# Fitting a minibinder to 3-oxoadipate CoA-transferase subunit B

How can a small protein cover a surface that mixes greasy side chains, exposed backbone and charged groups? Burying hydrocarbon is generally favorable, but polar groups taken out of water need new partners. This site on 3-oxoadipate CoA-transferase subunit B poses that problem to a 66-residue minibinder.

Target sequence: MTITKKLSRTEMAQRVAADIQEGAYVNLGIGAPTLVANYLGDKEVFLHSENGLLGMGPSPAPGEEDDDLINAGKQHVTLLTGGAFFHHADSFSMMRGGHLDIAVLGAFQVSVKGDLANWHTGAEGSIPAVGGAMDLATGARQVFVMMDHLTKTGESKLVPECTYPLTGIACVSRIYTDLAVLEVTPEGLKVVEICADIDFDELQKLSGVPLIK

Starting binder: RITPYFALPDGRFRETVRADEPAEAFRQLDRVVARYRRRGGRNVAEFRRVARRHLRRFVDVAERRR

Predicted structure:
């Protein structure tokens, strides 16, 4: 099967950013989710880092880097007006307490019930420590997954049941791939939007699990 | 117990709120805002609005963990 139009990594990040509401408290996981920060535009979105930053801004200009202002992926960031540093325990309490509106995470697998497996996220480096990812997956009001639809060998990352160790059980709200946007519902995976030059039947076949129109 | 640090936009200055009660935490934050203004901080009204919003979230979290 040849798909000639699908979303780039940047376009997926733009699509995720479009669903983040004004005033949201958001944690962006390491890897592709970090791109979302670039596409929030004029929205007031409060980016949280489990390493104690709240209100992270864009990358600093060259020569203006502050080694104390580093996101969980060890990238330099700025701090917006009113931004804060928090004691480590307070930052994790926000994650566990449901005060984060959205967590954006990568994944190896997402099940039809919204189970999440995102340990060992690949070659870019680690996602937040195992405990951090679990707290995000279970504590955030919504979990958005950002991932390629298929593995490099053409296998769907949407699965009936996860075969990798679980990060969270029934925690995923929405799934953003290079092919589609899906919503996890009690009835199954609902297609919100097809983002590639394929129809529903083709998407259904590629996904390997039941989808709802 | 409630120990957020607030920074000036240049990232190097920190002010601490440490309080056992929400009302005291917000009083301390008002003093932080006043110091921010005196040190030439930009966008004081926005700083206060955003810092108060963050402090409220931390107060809510701390009260749940008690």

All structures and outcomes here are computed, with each verdict coming from a predicted interface's score rather than an experiment. Each round makes replacements in the incumbent, the best design so far, and is judged against it.

## Round 1: R57L

What happens when leucine replaces an arginine in the binder's second helix?

Prediction: R57L is far superior by the score and becomes the incumbent. The arginine lies against target Y25 and H99, hydrogen-bonds to the H99 backbone and forms a salt bridge with target D101. Leucine gives up the polar links, keeps both ring contacts and adds target M94. Binder F58 also gains target L54 and A84, while binder V61 loses a hydrogen bond to H99. This patch seems to reward nonpolar packing over charge pairing.

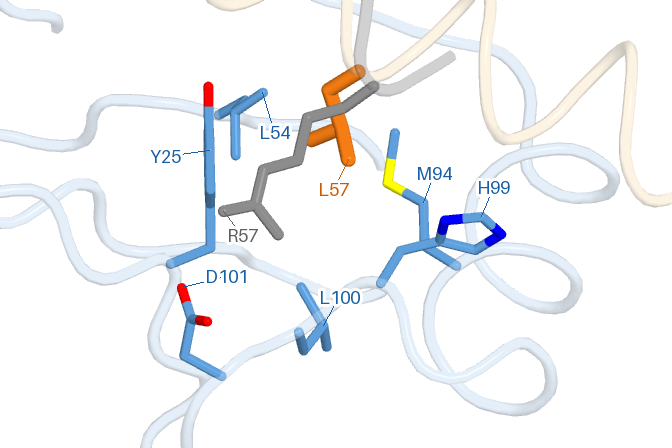
R57L beside target Y25, M94, H99 and D101, with the old side chain gray, the new one orange and target residues blue. Throughout, dashed lines are the polar contacts of just the one model drawn; some don't hold up in repeat predictions, and the text doesn't count them.

## Round 2: A51H and R65I

How does the same helix fare with histidine for an alanine and isoleucine for an arginine?

Prediction: A51H with R65I comes out far behind. Histidine presses on target G82, which alanine only grazes. Isoleucine forfeits the salt bridge to target D90 and most contact with S93, and binder F58 loses its newly gained packing. Crowding, the lost charge pair or both could be responsible.

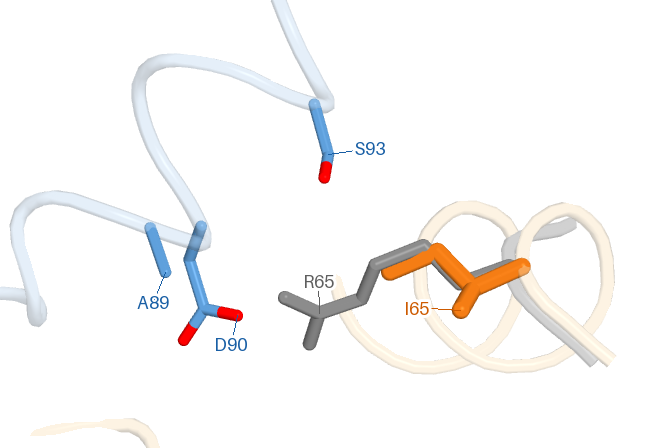
R65I beside target A89, D90 and S93.

## Round 3: R64D

Does reversing a charge near this helix's end matter?

Prediction: R64D scores about level, so the incumbent stays. Aspartate loses arginine's hydrogen bond to the target G97 backbone and its contact with H99. The backbone bond between binder A7 and target G83 also disappears. These links appear dispensable in this variant.

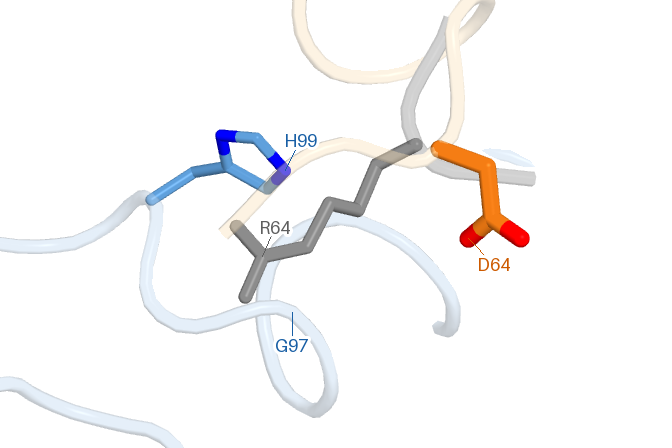
R64D with target G97 and H99.

## Round 4: F13L and L57A

What follows from shrinking both a loop phenylalanine and the helix leucine?

Prediction: F13L with L57A is a far poorer predicted binder. It cannot be placed reliably on the target. Binder F13 has no stable target contact in the incumbent, whereas L57 meets target Y25, M94 and H99. Alanine's short reach is a plausible cause, although F13L could affect the binder's fold.

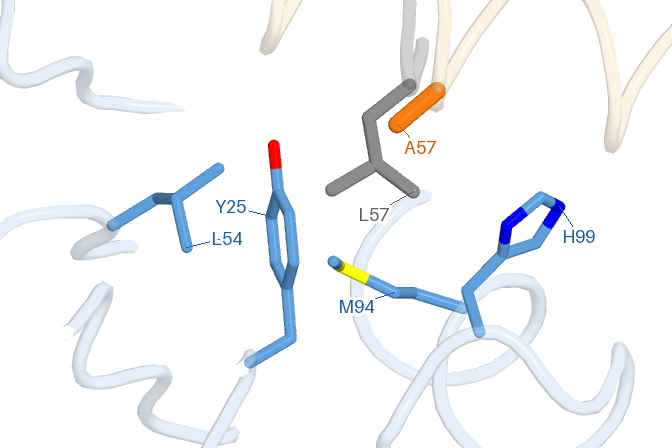
L57A among target Y25, L54, M94 and H99.

## Round 5: A51G

How much does removing one methyl group from the second helix change?

Prediction: A51G falls far behind, with no dependable binding arrangement. Alanine only brushes target G82, so contacts do not explain the loss. Glycine's flexibility may destabilize the helix.

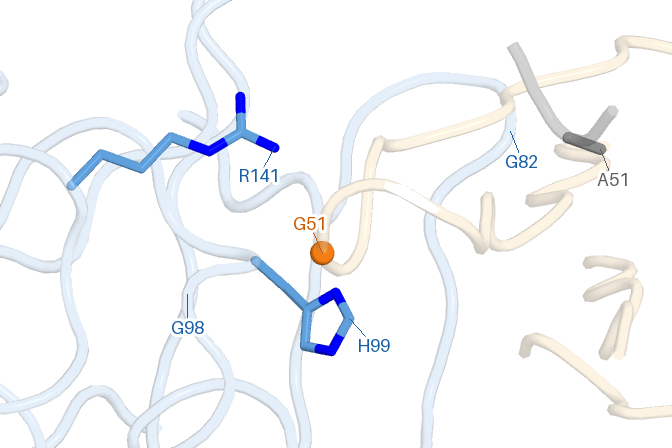
A51G laid onto the incumbent's pose, with target G82, G98, H99 and R141.

## Round 6: H54E and L57Q

Do glutamate and glutamine suit the middle of this helix?

Prediction: H54E with L57Q is far inferior by the score, and its placement is uncertain. In the incumbent, binder H54 hydrogen-bonds to target Y25 and nestles against target Y25, F46 and L54, beside binder L57. A charge and an amide are probably costly to bury there, though neither is tested alone.

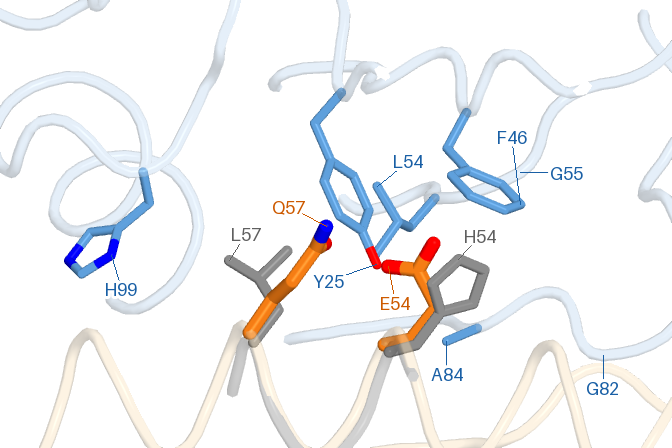
H54E and L57Q laid onto the incumbent's pose, with target Y25, F46, L54 and H99.

## Round 7: Y5E and R64K

What if a first-strand tyrosine becomes glutamate while a helix arginine becomes lysine?

Prediction: Y5E with R64K is predicted to bind more tightly, and both are carried forward. Glutamate loses tyrosine's packing against target F85 but keeps the backbone hydrogen bond to it. Lysine preserves the bond to target G97 and the H99 contact, and now also rests against G97. That closer fit may help, but the credit cannot be divided.

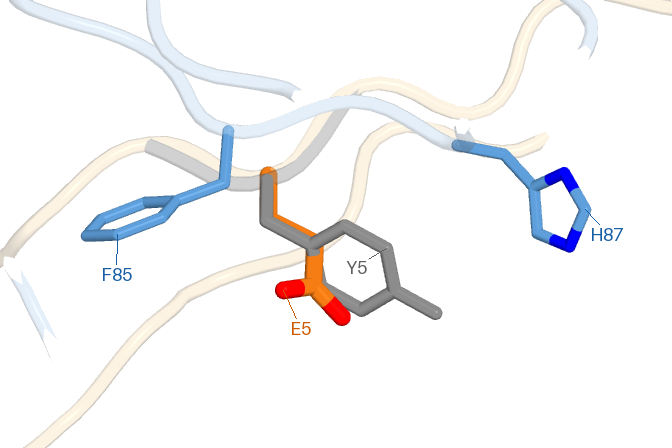
Y5E beside target F85 and H87.

## Round 8: T3G and L8S

How do two smaller loop residues affect the design?

Prediction: T3G with L8S comes out ahead and becomes the incumbent. Glycine drops threonine's faint contact with target D90, while serine grazes target L79, which leucine does not steadily reach. Binder A7 gains packing on target F85, and binder P9 on target T81. The strand and loop may settle better, despite binder E46 nearing the like-charged target E44.

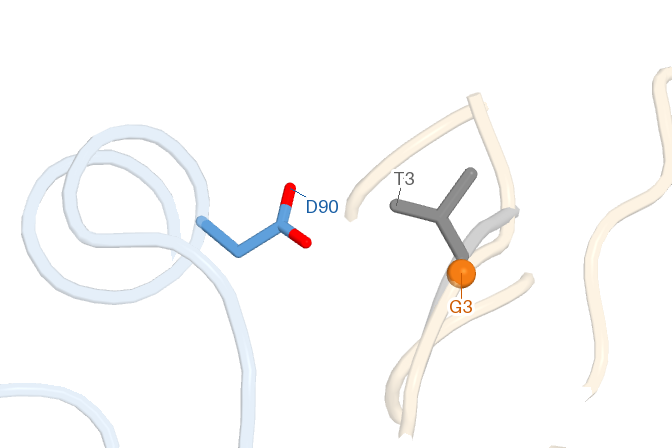
T3G with target D90.

## Round 9: E5M

Does it matter if the strand's glutamate becomes a nonpolar methionine?

Prediction: E5M makes little difference to the score and is not kept. Methionine restores packing against target F85, and the backbone bond persists. Tyrosine, glutamate and methionine all make that bond, suggesting that this position works mainly through its backbone.

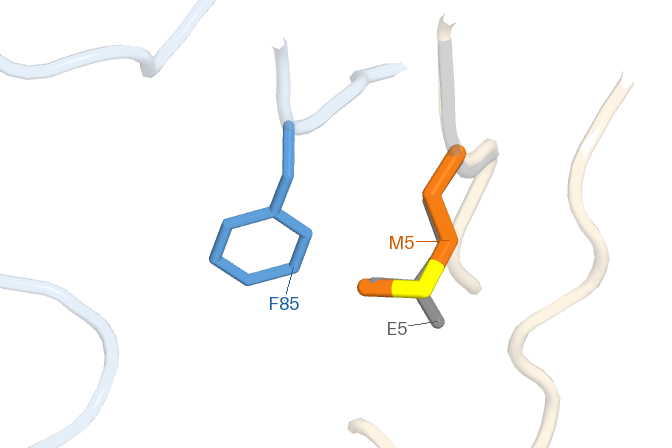
E5M beside target F85.

## Round 10: A7S and K64H

What do a hydroxyl on the strand and an imidazole near the helix end bring?

Prediction: A7S with K64H roughly ties the incumbent, which stays. Serine repeats alanine's contacts with target G83 and F85. Histidine retains lysine's contacts and adds a hydrogen bond to target H99, perhaps merely replacing one with water.

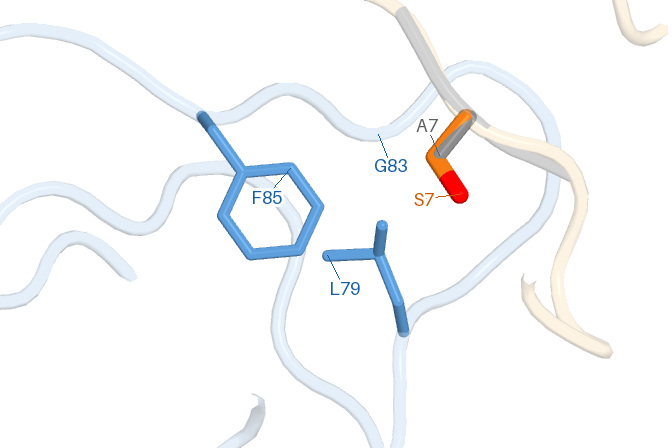
A7S with target L79, G83 and F85.

## Round 11: L57F

How does an aromatic ring compare with the helix leucine?

Prediction: L57F is about as good a predicted binder, and leucine remains. Phenylalanine keeps target Y25, M94 and H99 and also reaches target L54. Either sizable hydrophobe apparently satisfies this patch, with no clear return on extra bulk.

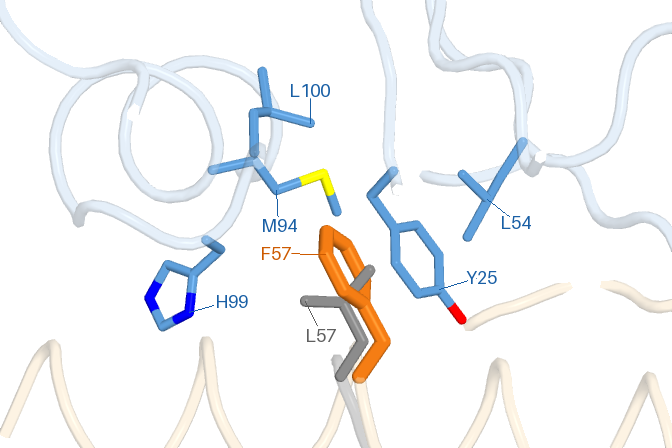
L57F among target Y25, L54, M94 and H99.

## Round 12: A51Y and H54Y

What happens with two tyrosines one helical turn apart?

Prediction: A51Y with H54Y is predicted to bind more weakly. Binder Y51 loses alanine's light touch on target G82. Binder Y54 extends histidine's packing to target G55 and G82 but lacks its hydrogen bond to target Y25, which bonds to binder R53 instead. Binder P9 and R14 also lose their packing, so the added bulk may shift the fit.

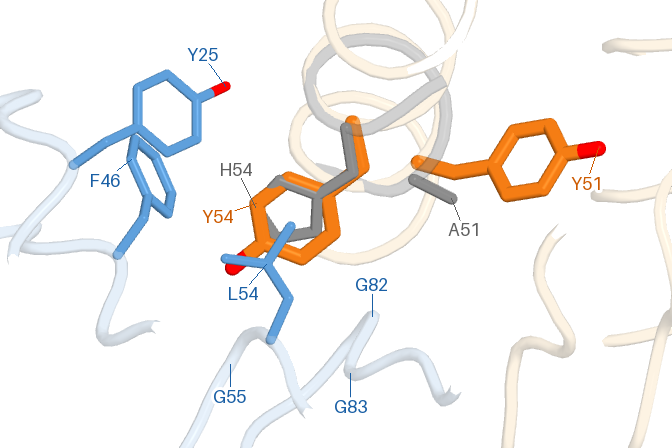
H54Y and A51Y with target Y25, F46, L54, G55 and G82.

## Round 13: F6L and A51L

How does leucine serve in place of both a strand phenylalanine and the helix alanine?

Prediction: By the score, F6L with A51L is far inferior. Binder L6 only skims target G83 and A84, where phenylalanine sits against A84, and binder L51 presses on target G82. Lost strand packing and helix crowding are both possible causes.

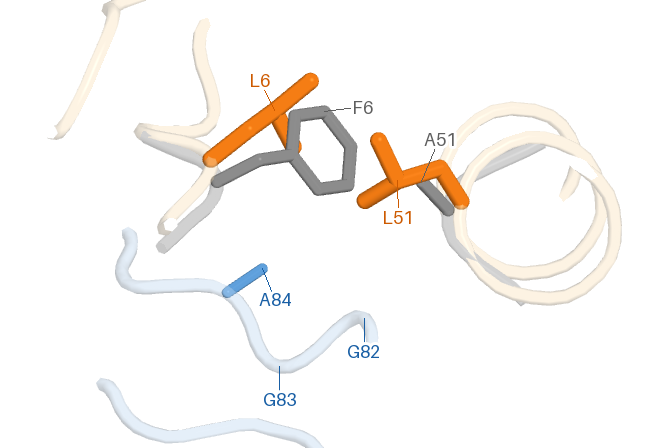
F6L and A51L with target G82, G83 and A84.

## Round 14: R53L

What does exchanging another helix arginine for leucine do?

Prediction: R53L leaves the score essentially unchanged and is not adopted. Leucine loses arginine's packing and hydrogen bond at target G23, keeps target F46 and gains a backbone-mediated bond with target Y25. These changes may offset each other.

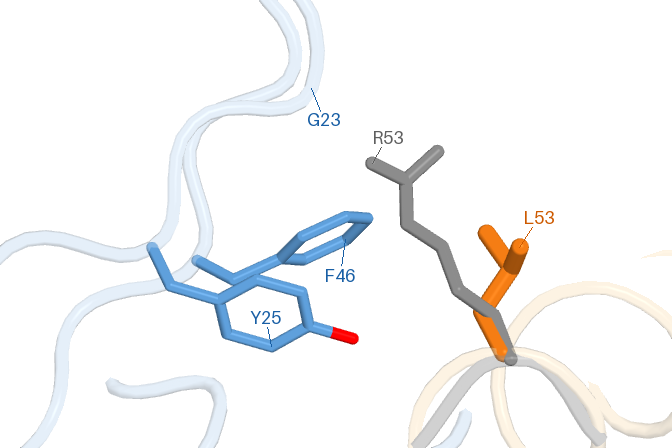
R53L beside target G23, Y25 and F46.

## Round 15: V50W and V61T

What if one helix valine grows and another turns polar?

Prediction: V50W with V61T lands far behind the incumbent. Tryptophan lies against target E44 and F46 instead of G82. Threonine keeps valine's contacts with target S93, M94 and H99 but brings a hydroxyl among them. Either the bulk or the cost of burying that hydroxyl could explain the drop.

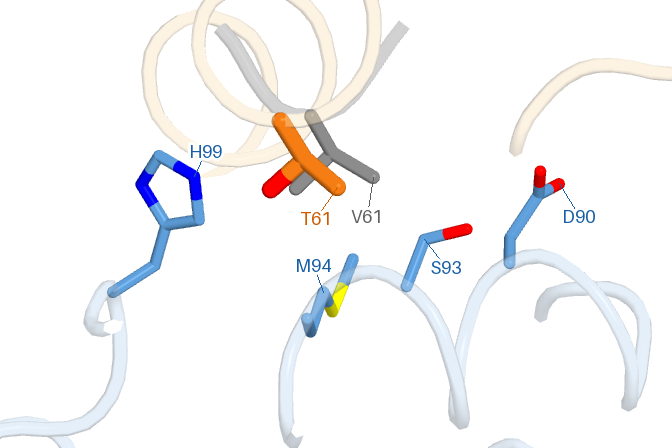
V61T with target D90, S93, M94 and H99.

## The resulting design

The best design overall is the incumbent from round 8, carrying T3G, Y5E, L8S, R57L and R64K. It is a far better predicted binder than the start, with a confidently modelled interface.

Final sequence: RIGPEFASPDGRFRETVRADEPAEAFRQLDRVVARYRRRGGRNVAEFRRVARRHLRLFVDVAEKRR

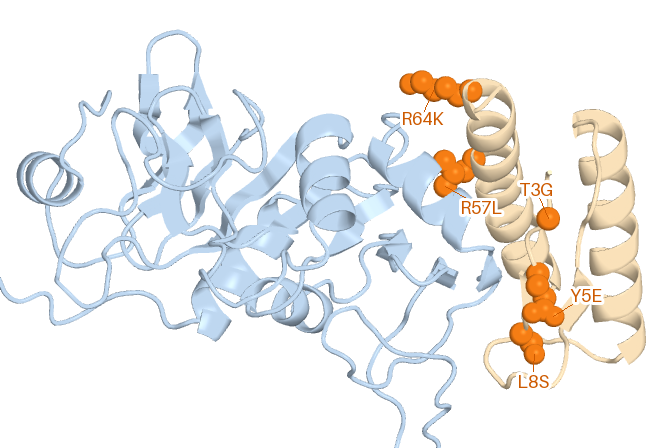
The whole final complex, with the target pale blue, the binder pale orange and side chains that differ from the start as orange spheres.

## What this target wants

The predictions favor a helix that covers the target's nonpolar patch. Binder position 57 suits leucine or phenylalanine against target Y25, M94 and H99, supported by hydrophobic binder F58 and V61. Binder H54 supplies both ring packing and a hydrogen bond to target Y25.

Alongside, binder positions 5 and 7 pair their backbones with target F85 and G83 and tolerate some side-chain variation, while binder F6 covers target A84. The favored design also keeps salt bridges from binder R49 and R65 to target E44 and D90, though neither is tested alone. Binder positions 53 and 64 are forgiving.

The predictions favor alanine at binder position 51 and clearly disfavor glycine there. Paired replacements also argue, less conclusively, against bulk at 50 and 51, a smaller residue at 6, a tiny or polar one at 57, replacing histidine at 54, and a hydroxyl at 61.